Reshaping a small helical binder for glutathione transferase

A tyrosine on one of the target's helices lay beneath aromatic, aliphatic and charged side chains of the starting binder. That target was a glutathione transferase from a flowering plant, and the binder was a 64-residue miniprotein. All the structures and outcomes here were computed, and none was measured in a lab.

The target sequence: MEQQEKYPPPKSKSRAIVRYYASKNAEHGPNLLGTTLEEKALVDQWLEVESHNFNDMIYGLVLQLEVLPRMGKPTDFKLVQKFVDNLDKVLDVYEERLSKSKYLAGDYYTIADMCHLPGITFLLTGNGFGHLIRERKSVNSWWNDISGRPAWKKVLELMK

The starting binder: MKKKKERPRRLYDRLRRFFNWLIVYLILEDDDDDDDDEIKKIAPRAKSVIRKLKRFLSERKKKR

Modelled complex:
Amino acid sequence: MEQQEKYPPPKSKSRAIVRYYASKNAEHGPNLLGTTLEEKALVDQWLEVESHNFNDMIYGLVLQLEVLPRMGKPTDFKLVQKFVDNLDKVLDVYEERLSKSKYLAGDYYTIADMCHLPGITFLLTGNGFGHLIRERKSVNSWWNDISGRPAWKKVLELMK
Amino acid sequence: MKKKKERPRRLYDRLRRFFNWLIVYLILEDDDDDDDDEIKKIAPRAKSVIRKLKRFLSERKKKR
Repeated sequence: MEQQEKYPPPKSKSRAIVRYYASKNAEHGPNLLGTTLEEKALVDQWLEVESHNFNDMIYGLVLQLEVLPRMGKPTDFKLVQKFVDNLDKVLDVYEERLSKSKYLAGDYYTIADMCHLPGITFLLTGNGFGHLIRERKSVNSWWNDISGRPAWKKVLELMK
Repeated sequence: MKKKKERPRRLYDRLRRFFNWLIVYLILEDDDDDDDDEIKKIAPRAKSVIRKLKRFLSERKKKR
């Protein structure tokens, strides 16, 4: 029984591919999914919040501010404001959580934190949304922790 | 007047793929075992997706 995959990897447009590779990597790397049943449930909960309440707003901002202008199409600034207002609300929830917890799902770094790295980097670069992160003490401290990790710095070098 | 019908689902799907491949690459790079067969299989794909986004973003400064 040399090959073990009964099923193909999940499609890359789904957060399931992130869970898949975190699970495969856990045998010889850090556990990014949580250890106990309760910890795994919290990771899953915060991934759902990240996917639906955070990154969907980021994707909307990227579409309106980066993609559409490159296609010669106008930006809908009412939609931009709606996405920013929604991010403002969700980051209040993050601030409260992170005032009580070192990371979103508990005491250690998981994929729930890691998945925010591209979206918050977008907020902090070139469009004037950095206040959403930097004006929140606990969110900003958490951001400095997760964005200062060597693996993320390697990705940023690859993007140069 | 000139209202282009947009396919935002396809654009969102491309953004989701891009962000997910960045995170997959992070997972594999956060592991100290650089000789892992998984990173050898995934890293070229992730790097290709990253390069495509870099080209797309750098072109925004040339267009008005």

The tyrosine was the target's Y59. The binder's first helix ran past it toward the target's M114, P118 and V155, while its second helix reached the target's L158 and R70. A script chose replacements in the binder, and each design was compared with the best so far, which I'll call the reference.

We begin with Y12W, in the first helix. What it did to predicted binding was weaken it. The tyrosine had rested against the target's Y59, G60 and L63, and with tryptophan the binder could not be placed reliably. Perhaps the larger ring did not fit that surface.

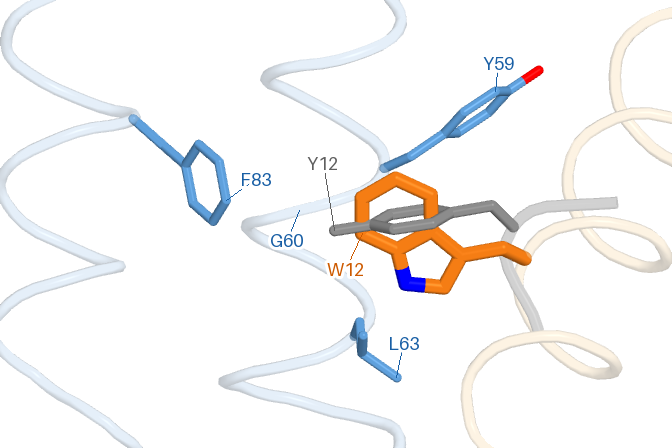
Y12W beside the target's Y59, G60 and L63, with the old side chain gray, the new one orange and target residues blue. The close-ups each come from a single predicted structure, whose polar contacts are dashed; the text follows the consensus of the predictions, so the two can differ.

Under K4Y, W21G, L26W and K63Y together, the modelled interface became much weaker. The two loop lysines had only grazed the target, but W21 had lain against its S12 and I17, and L26 among its M114, A151, W152 and V155. No dependable complex emerged. Crowding at 26 or a helix-loosening glycine at 21 could be responsible, though neither was tested alone.

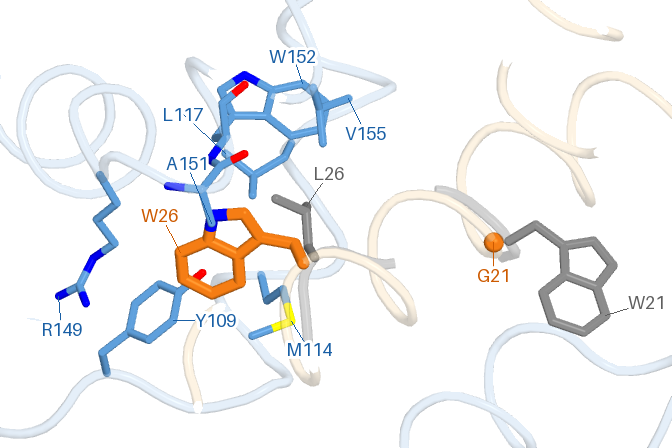
L26W and W21G, with the target's M114, A151, W152 and V155.

Applied near the end of the first helix, E29M was predicted to be about neutral for binding. Methionine still leaned on the target's K154 but gave up glutamate's salt bridge to it, so that charge pair apparently added little. The reference kept its glutamate.

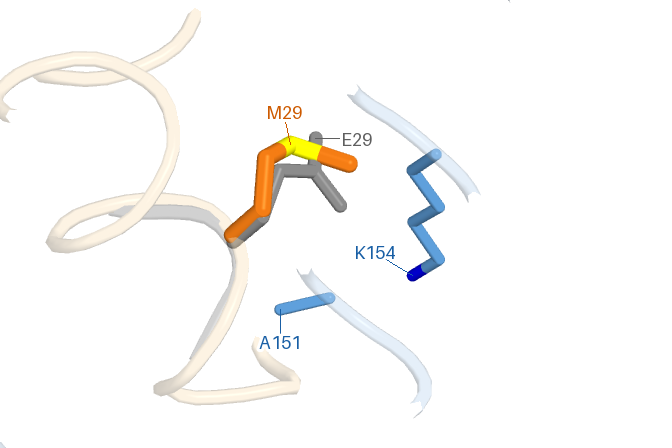
E29M beside the target's A151 and K154.

So here was the deal with D30E, one position along: it was expected to bind better. Aspartate had touched the target's A151, while glutamate also met M114 and formed a salt bridge with R149. One extra methylene probably brought the acid within reach of that arginine. This design became the reference.

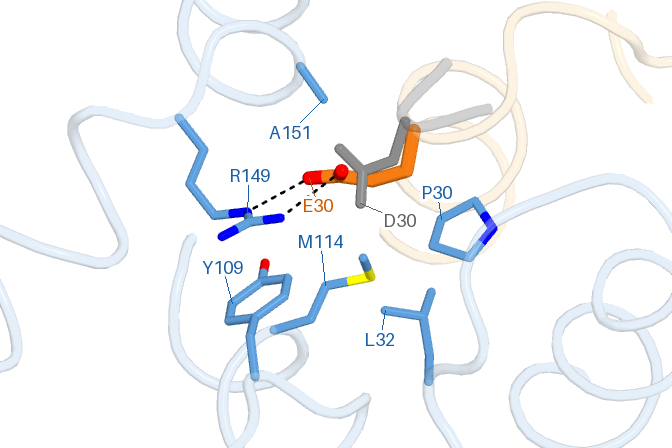
D30E with the target's M114, R149 and A151.

For Y12F, the model said the interface weakened. Phenylalanine held on to the target's Y59 but lost G60 and L63, and the binder's L11 also left L63. The missing hydroxyl may have helped seat the ring, although no hydrogen bond had been seen there. Tyrosine stayed.

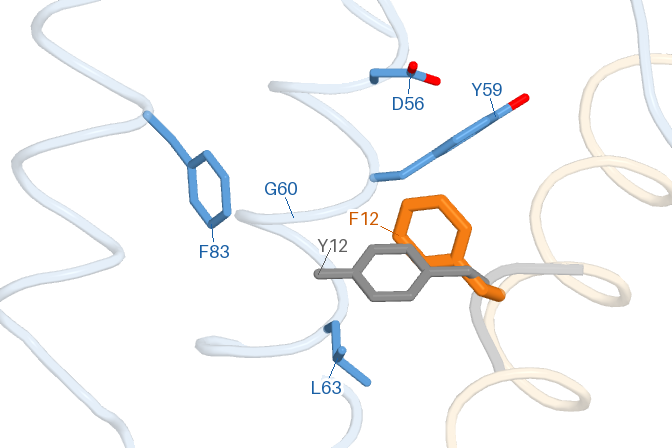
Y12F near the target's Y59, G60 and L63.

What F56L, in the second helix, did to predicted binding was leave it about as it was. Phenylalanine had touched the target's V67 and R70, and leucine touched E66 and R70. Either hydrophobic side chain seemed adequate, and the reference stood.

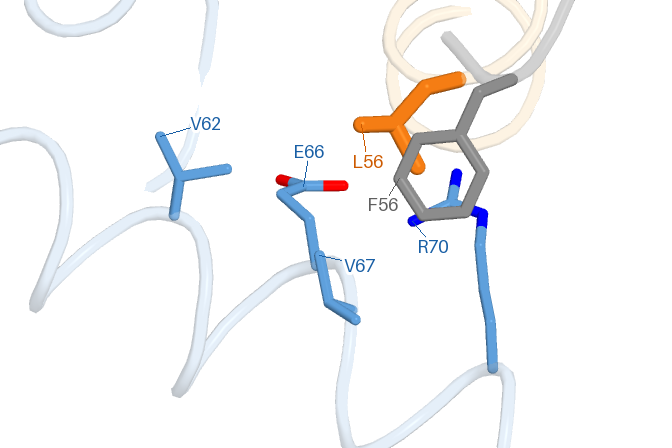
F56L near the target's E66, V67 and R70.

Under R16K, I23L, E30D and R60I, the computed interface became far weaker. The binder's R16 and E30 had formed salt bridges with the target's D56 and R149, I23 had nestled among its V18, M114, C115 and P118, and the loop residue R60 had lain against its R70. The new binder found no convincing position. E30D undid the earlier gain, but the blame could not be divided among the replacements.

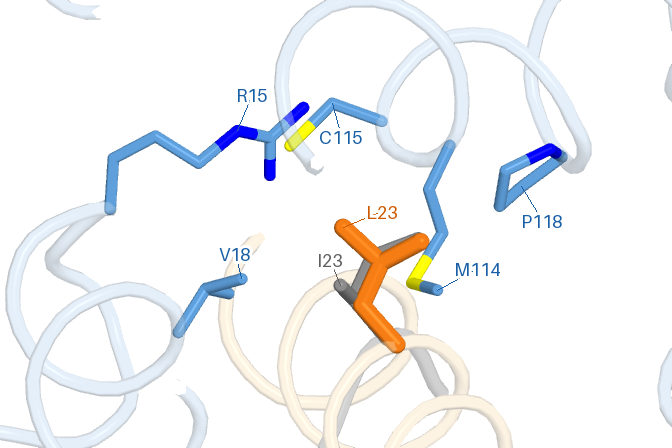
I23L among the target's V18, M114, C115 and P118.

Applied alone, E30R was predicted to be strongly detrimental. The side chain left the target's M114, A151 and R149 for its G29 and P30, and the binder's nearby I27, E29 and D31 lost contacts too. A positive charge was presumably repelled by the very arginine that had attracted glutamate.

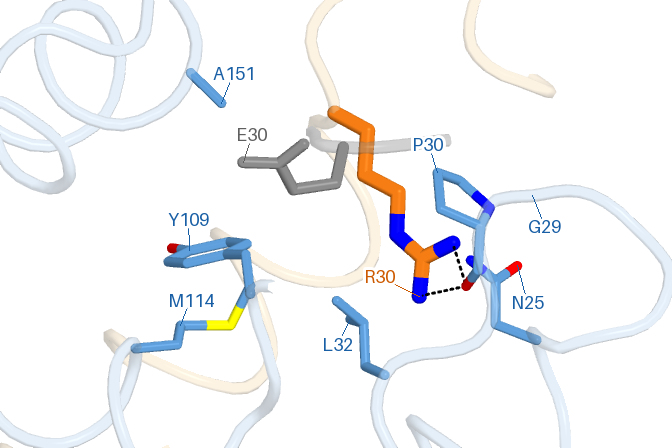
E30R with the target's G29, P30, M114 and A151.

Here was the deal with L22K, midway along the first helix: it was expected to bind far worse. Leucine had sat against the target's P118 and V155, and lysine left the binder without a credible placement. Burying a full charge against that nonpolar surface was probably too costly.

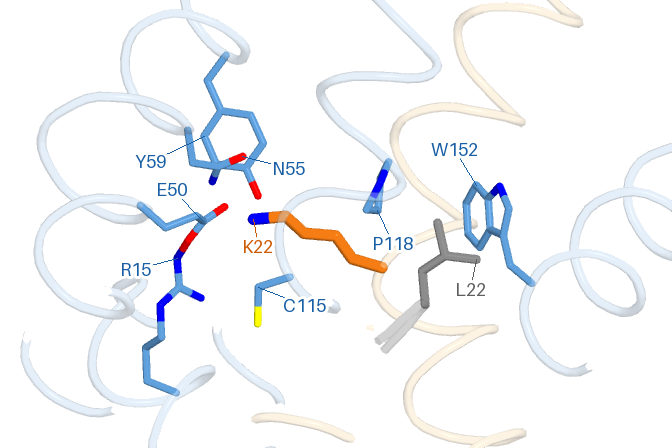
L22K near the target's C115, P118 and W152.

The next design combined K3R, L15Y, E29K and D33E, and the model said the interface weakened. Positions 3 and 33 made little or no contact either way. In the first helix, tyrosine at 15 kept the target's V62 but traded Y59 for V67, while lysine at 29 lost the salt bridge and only skimmed A151 and K154. Added bulk or charge repulsion might explain the drop, but neither was isolated.

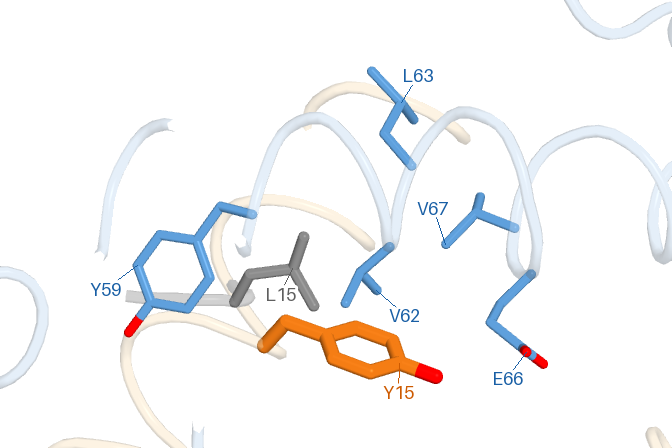
L15Y with the target's Y59, V62 and V67.

What R17E, L22Q, D31L and L57I together did to predicted binding was strengthen it. In the first helix, E17 gained a hydrogen bond to the target's S12 and lay against its K13, a better charge match than arginine offered. The binder's Q22 retained the target's P118 and V155 and added M159, so an uncharged polar group seemed tolerable where lysine had not been. Its L31 kept the target's N25 and G29 but lost P30. In the second helix, I57 made a backbone hydrogen bond to the target's R70, which leucine had only brushed. No single replacement could claim the gain, and all four entered the reference.

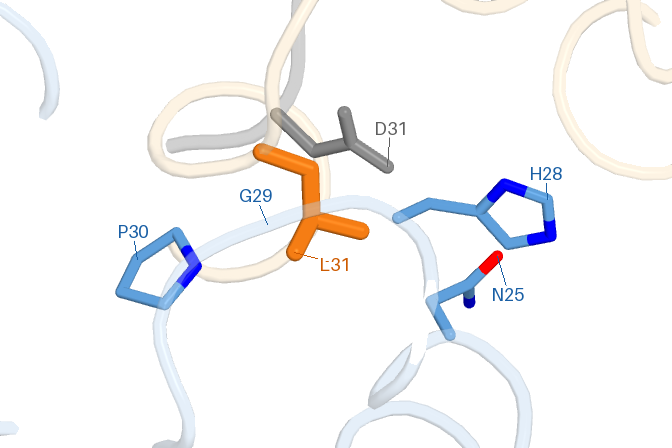
D31L beside the target's N25, G29 and P30.

Under F18V, N20A, E38Y and I57A, the modelled interface became weaker. In the first helix, valine lost phenylalanine's contact with the target's M159, and alanine lost asparagine's hydrogen bonds to its S12, S14 and R15. In the second, tyrosine gave up a salt bridge with the target's K24, and A57 scarcely reached its R70. The binder also shifted, and any of these losses could have contributed.

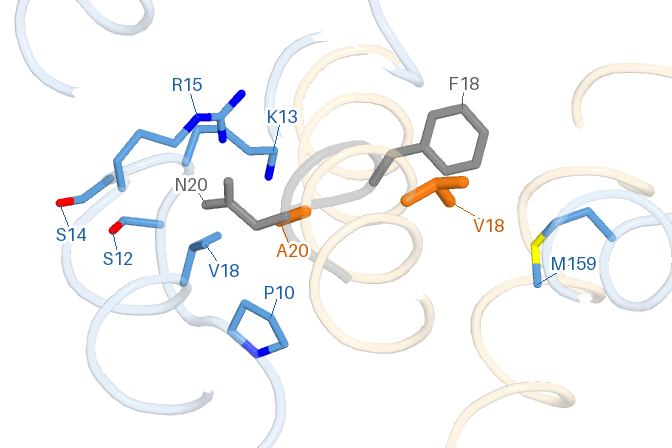
N20A and F18V, with the target's S12, S14, R15 and M159.

Applied to the second helix, I50Y was predicted to be detrimental. Isoleucine had fitted against the target's L158 and M159, whereas tyrosine only grazed L158. That patch seemed to suit a compact aliphatic side chain better than a long ring, and isoleucine stayed.

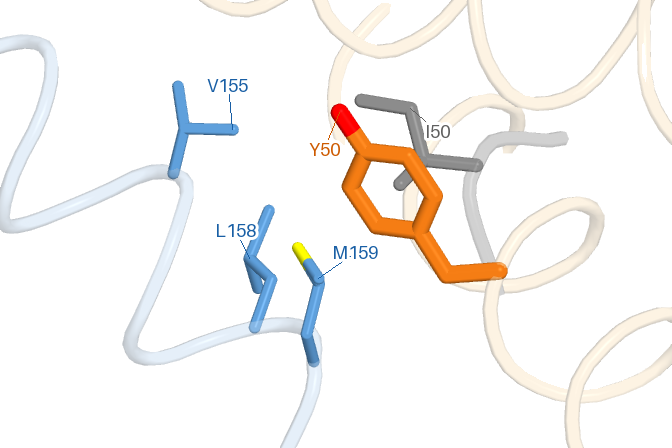
I50Y near the target's L158 and M159.

As for E29Q, the deal was that it was expected to bind about the same. Glutamine kept the contacts with the target's A151 and K154, without the salt bridge. As with methionine, the charge looked dispensable, and the reference was unchanged.

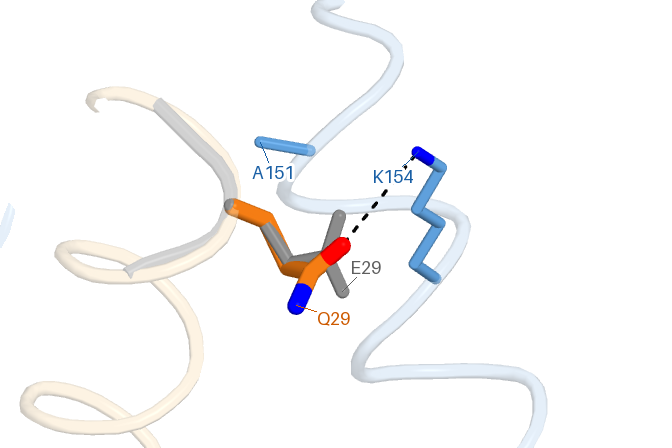
E29Q beside the target's A151 and K154.

For R9I, at the start of the first helix, the model said the interface strengthened. Arginine had held no lasting contact, while isoleucine settled against the target's Y7. The binder shifted, bringing its P8 to the target's M71 and K73 and its L11 to R70, while its D13 left the target's K13. A similar shift had accompanied a weaker design earlier, so the new hydrophobic contact may have mattered more than the movement. This became the reference.

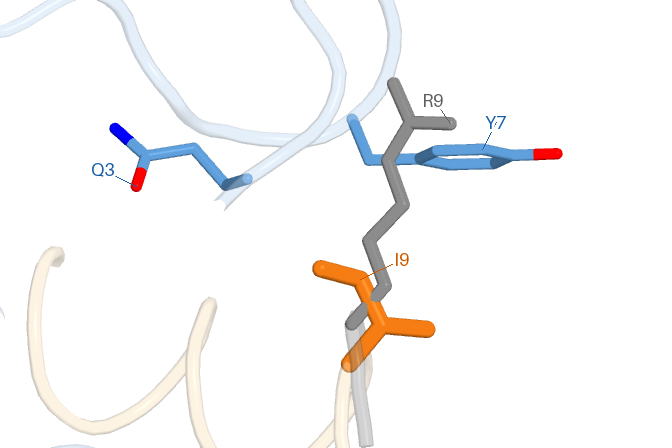
R9I near the target's Q3 and Y7, with the old binder laid onto the new pose.

What R60I, in the binder's closing loop, did to predicted binding was weaken it greatly. Isoleucine touched the target's V67 and R70, but the backbone hydrogen bond to R70 disappeared, and the binder's E6 and P8 came away from the target's M71. A branched side chain may have changed the loop's path, with effects beyond its neighbors. Arginine stayed.

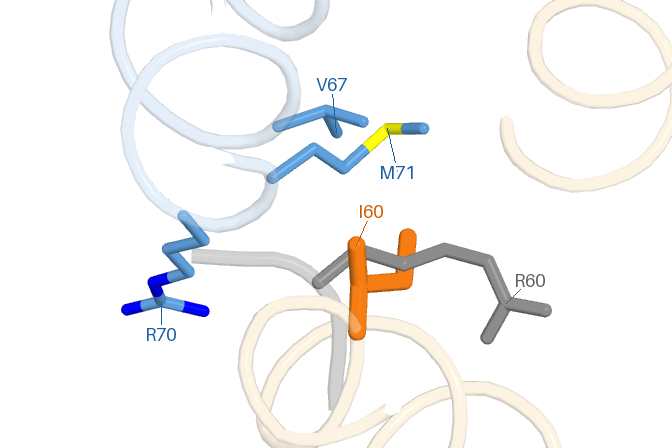
R60I near the target's V67, R70 and M71, with the old binder laid onto the new pose.

Under Y12F, now made in the newer reference, the computed interface became far weaker. Tyrosine had spanned the target's Y59, L63 and V67, but phenylalanine kept only Y59. The binder moved again, its P8 losing the target's K73 and its F19 losing V62. Once more, the hydroxyl seemed to help position the ring.

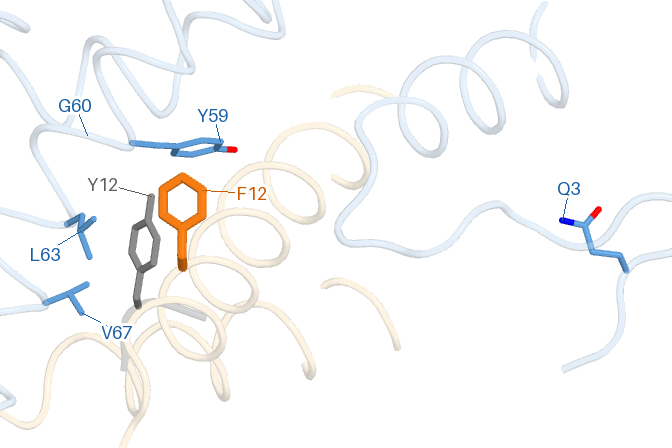
Y12F with the target's Y59, L63 and V67.

The best design overall therefore carried R9I, R17E, L22Q, D30E, D31L and L57I. Its predicted binding was far better than the starting binder's, and its interface was modelled with confidence.

Its sequence: MKKKKERPIRLYDRLREFFNWQIVYLILEELDDDDDDEIKKIAPRAKSVIRKLKRFISERKKKR

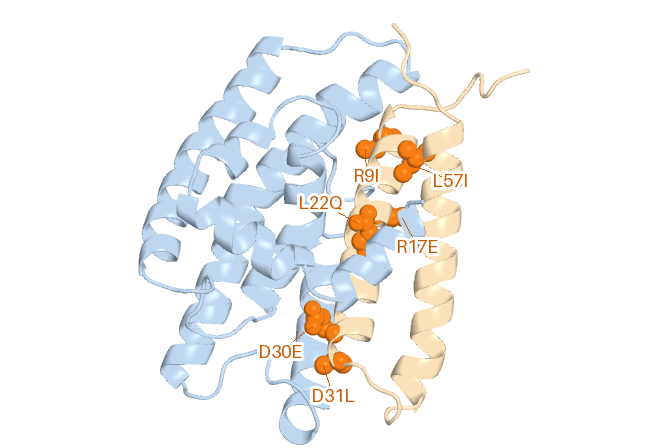
The final complex, with the target pale blue, the binder pale orange and the side chains that differ from the start as orange spheres.

So what did this target want? The predictions favored a largely hydrophobic first helix, with isoleucine at 9 against the target's Y7 and tyrosine at 12 across its Y59, L63 and V67. The binder's F19, I23, L26 and I27 formed the nonpolar core around the target's P118 and M114, and its N20 supplied hydrogen bonds, though none of these was tested alone. The predictions also favored an uncharged residue at 22, glutamate at 30 to reach the target's R149, isoleucine at 50 against its L158, and arginine at 60 beside its R70. The binder's E17, Q22, L31 and I57 were supported only as a group.

There was room to vary 29, which accepted methionine or glutamine, and 56, which accepted leucine. What the predictions advised against was tryptophan or phenylalanine at 12, a positive charge at 22 or 30, tyrosine at 50 and isoleucine at 60.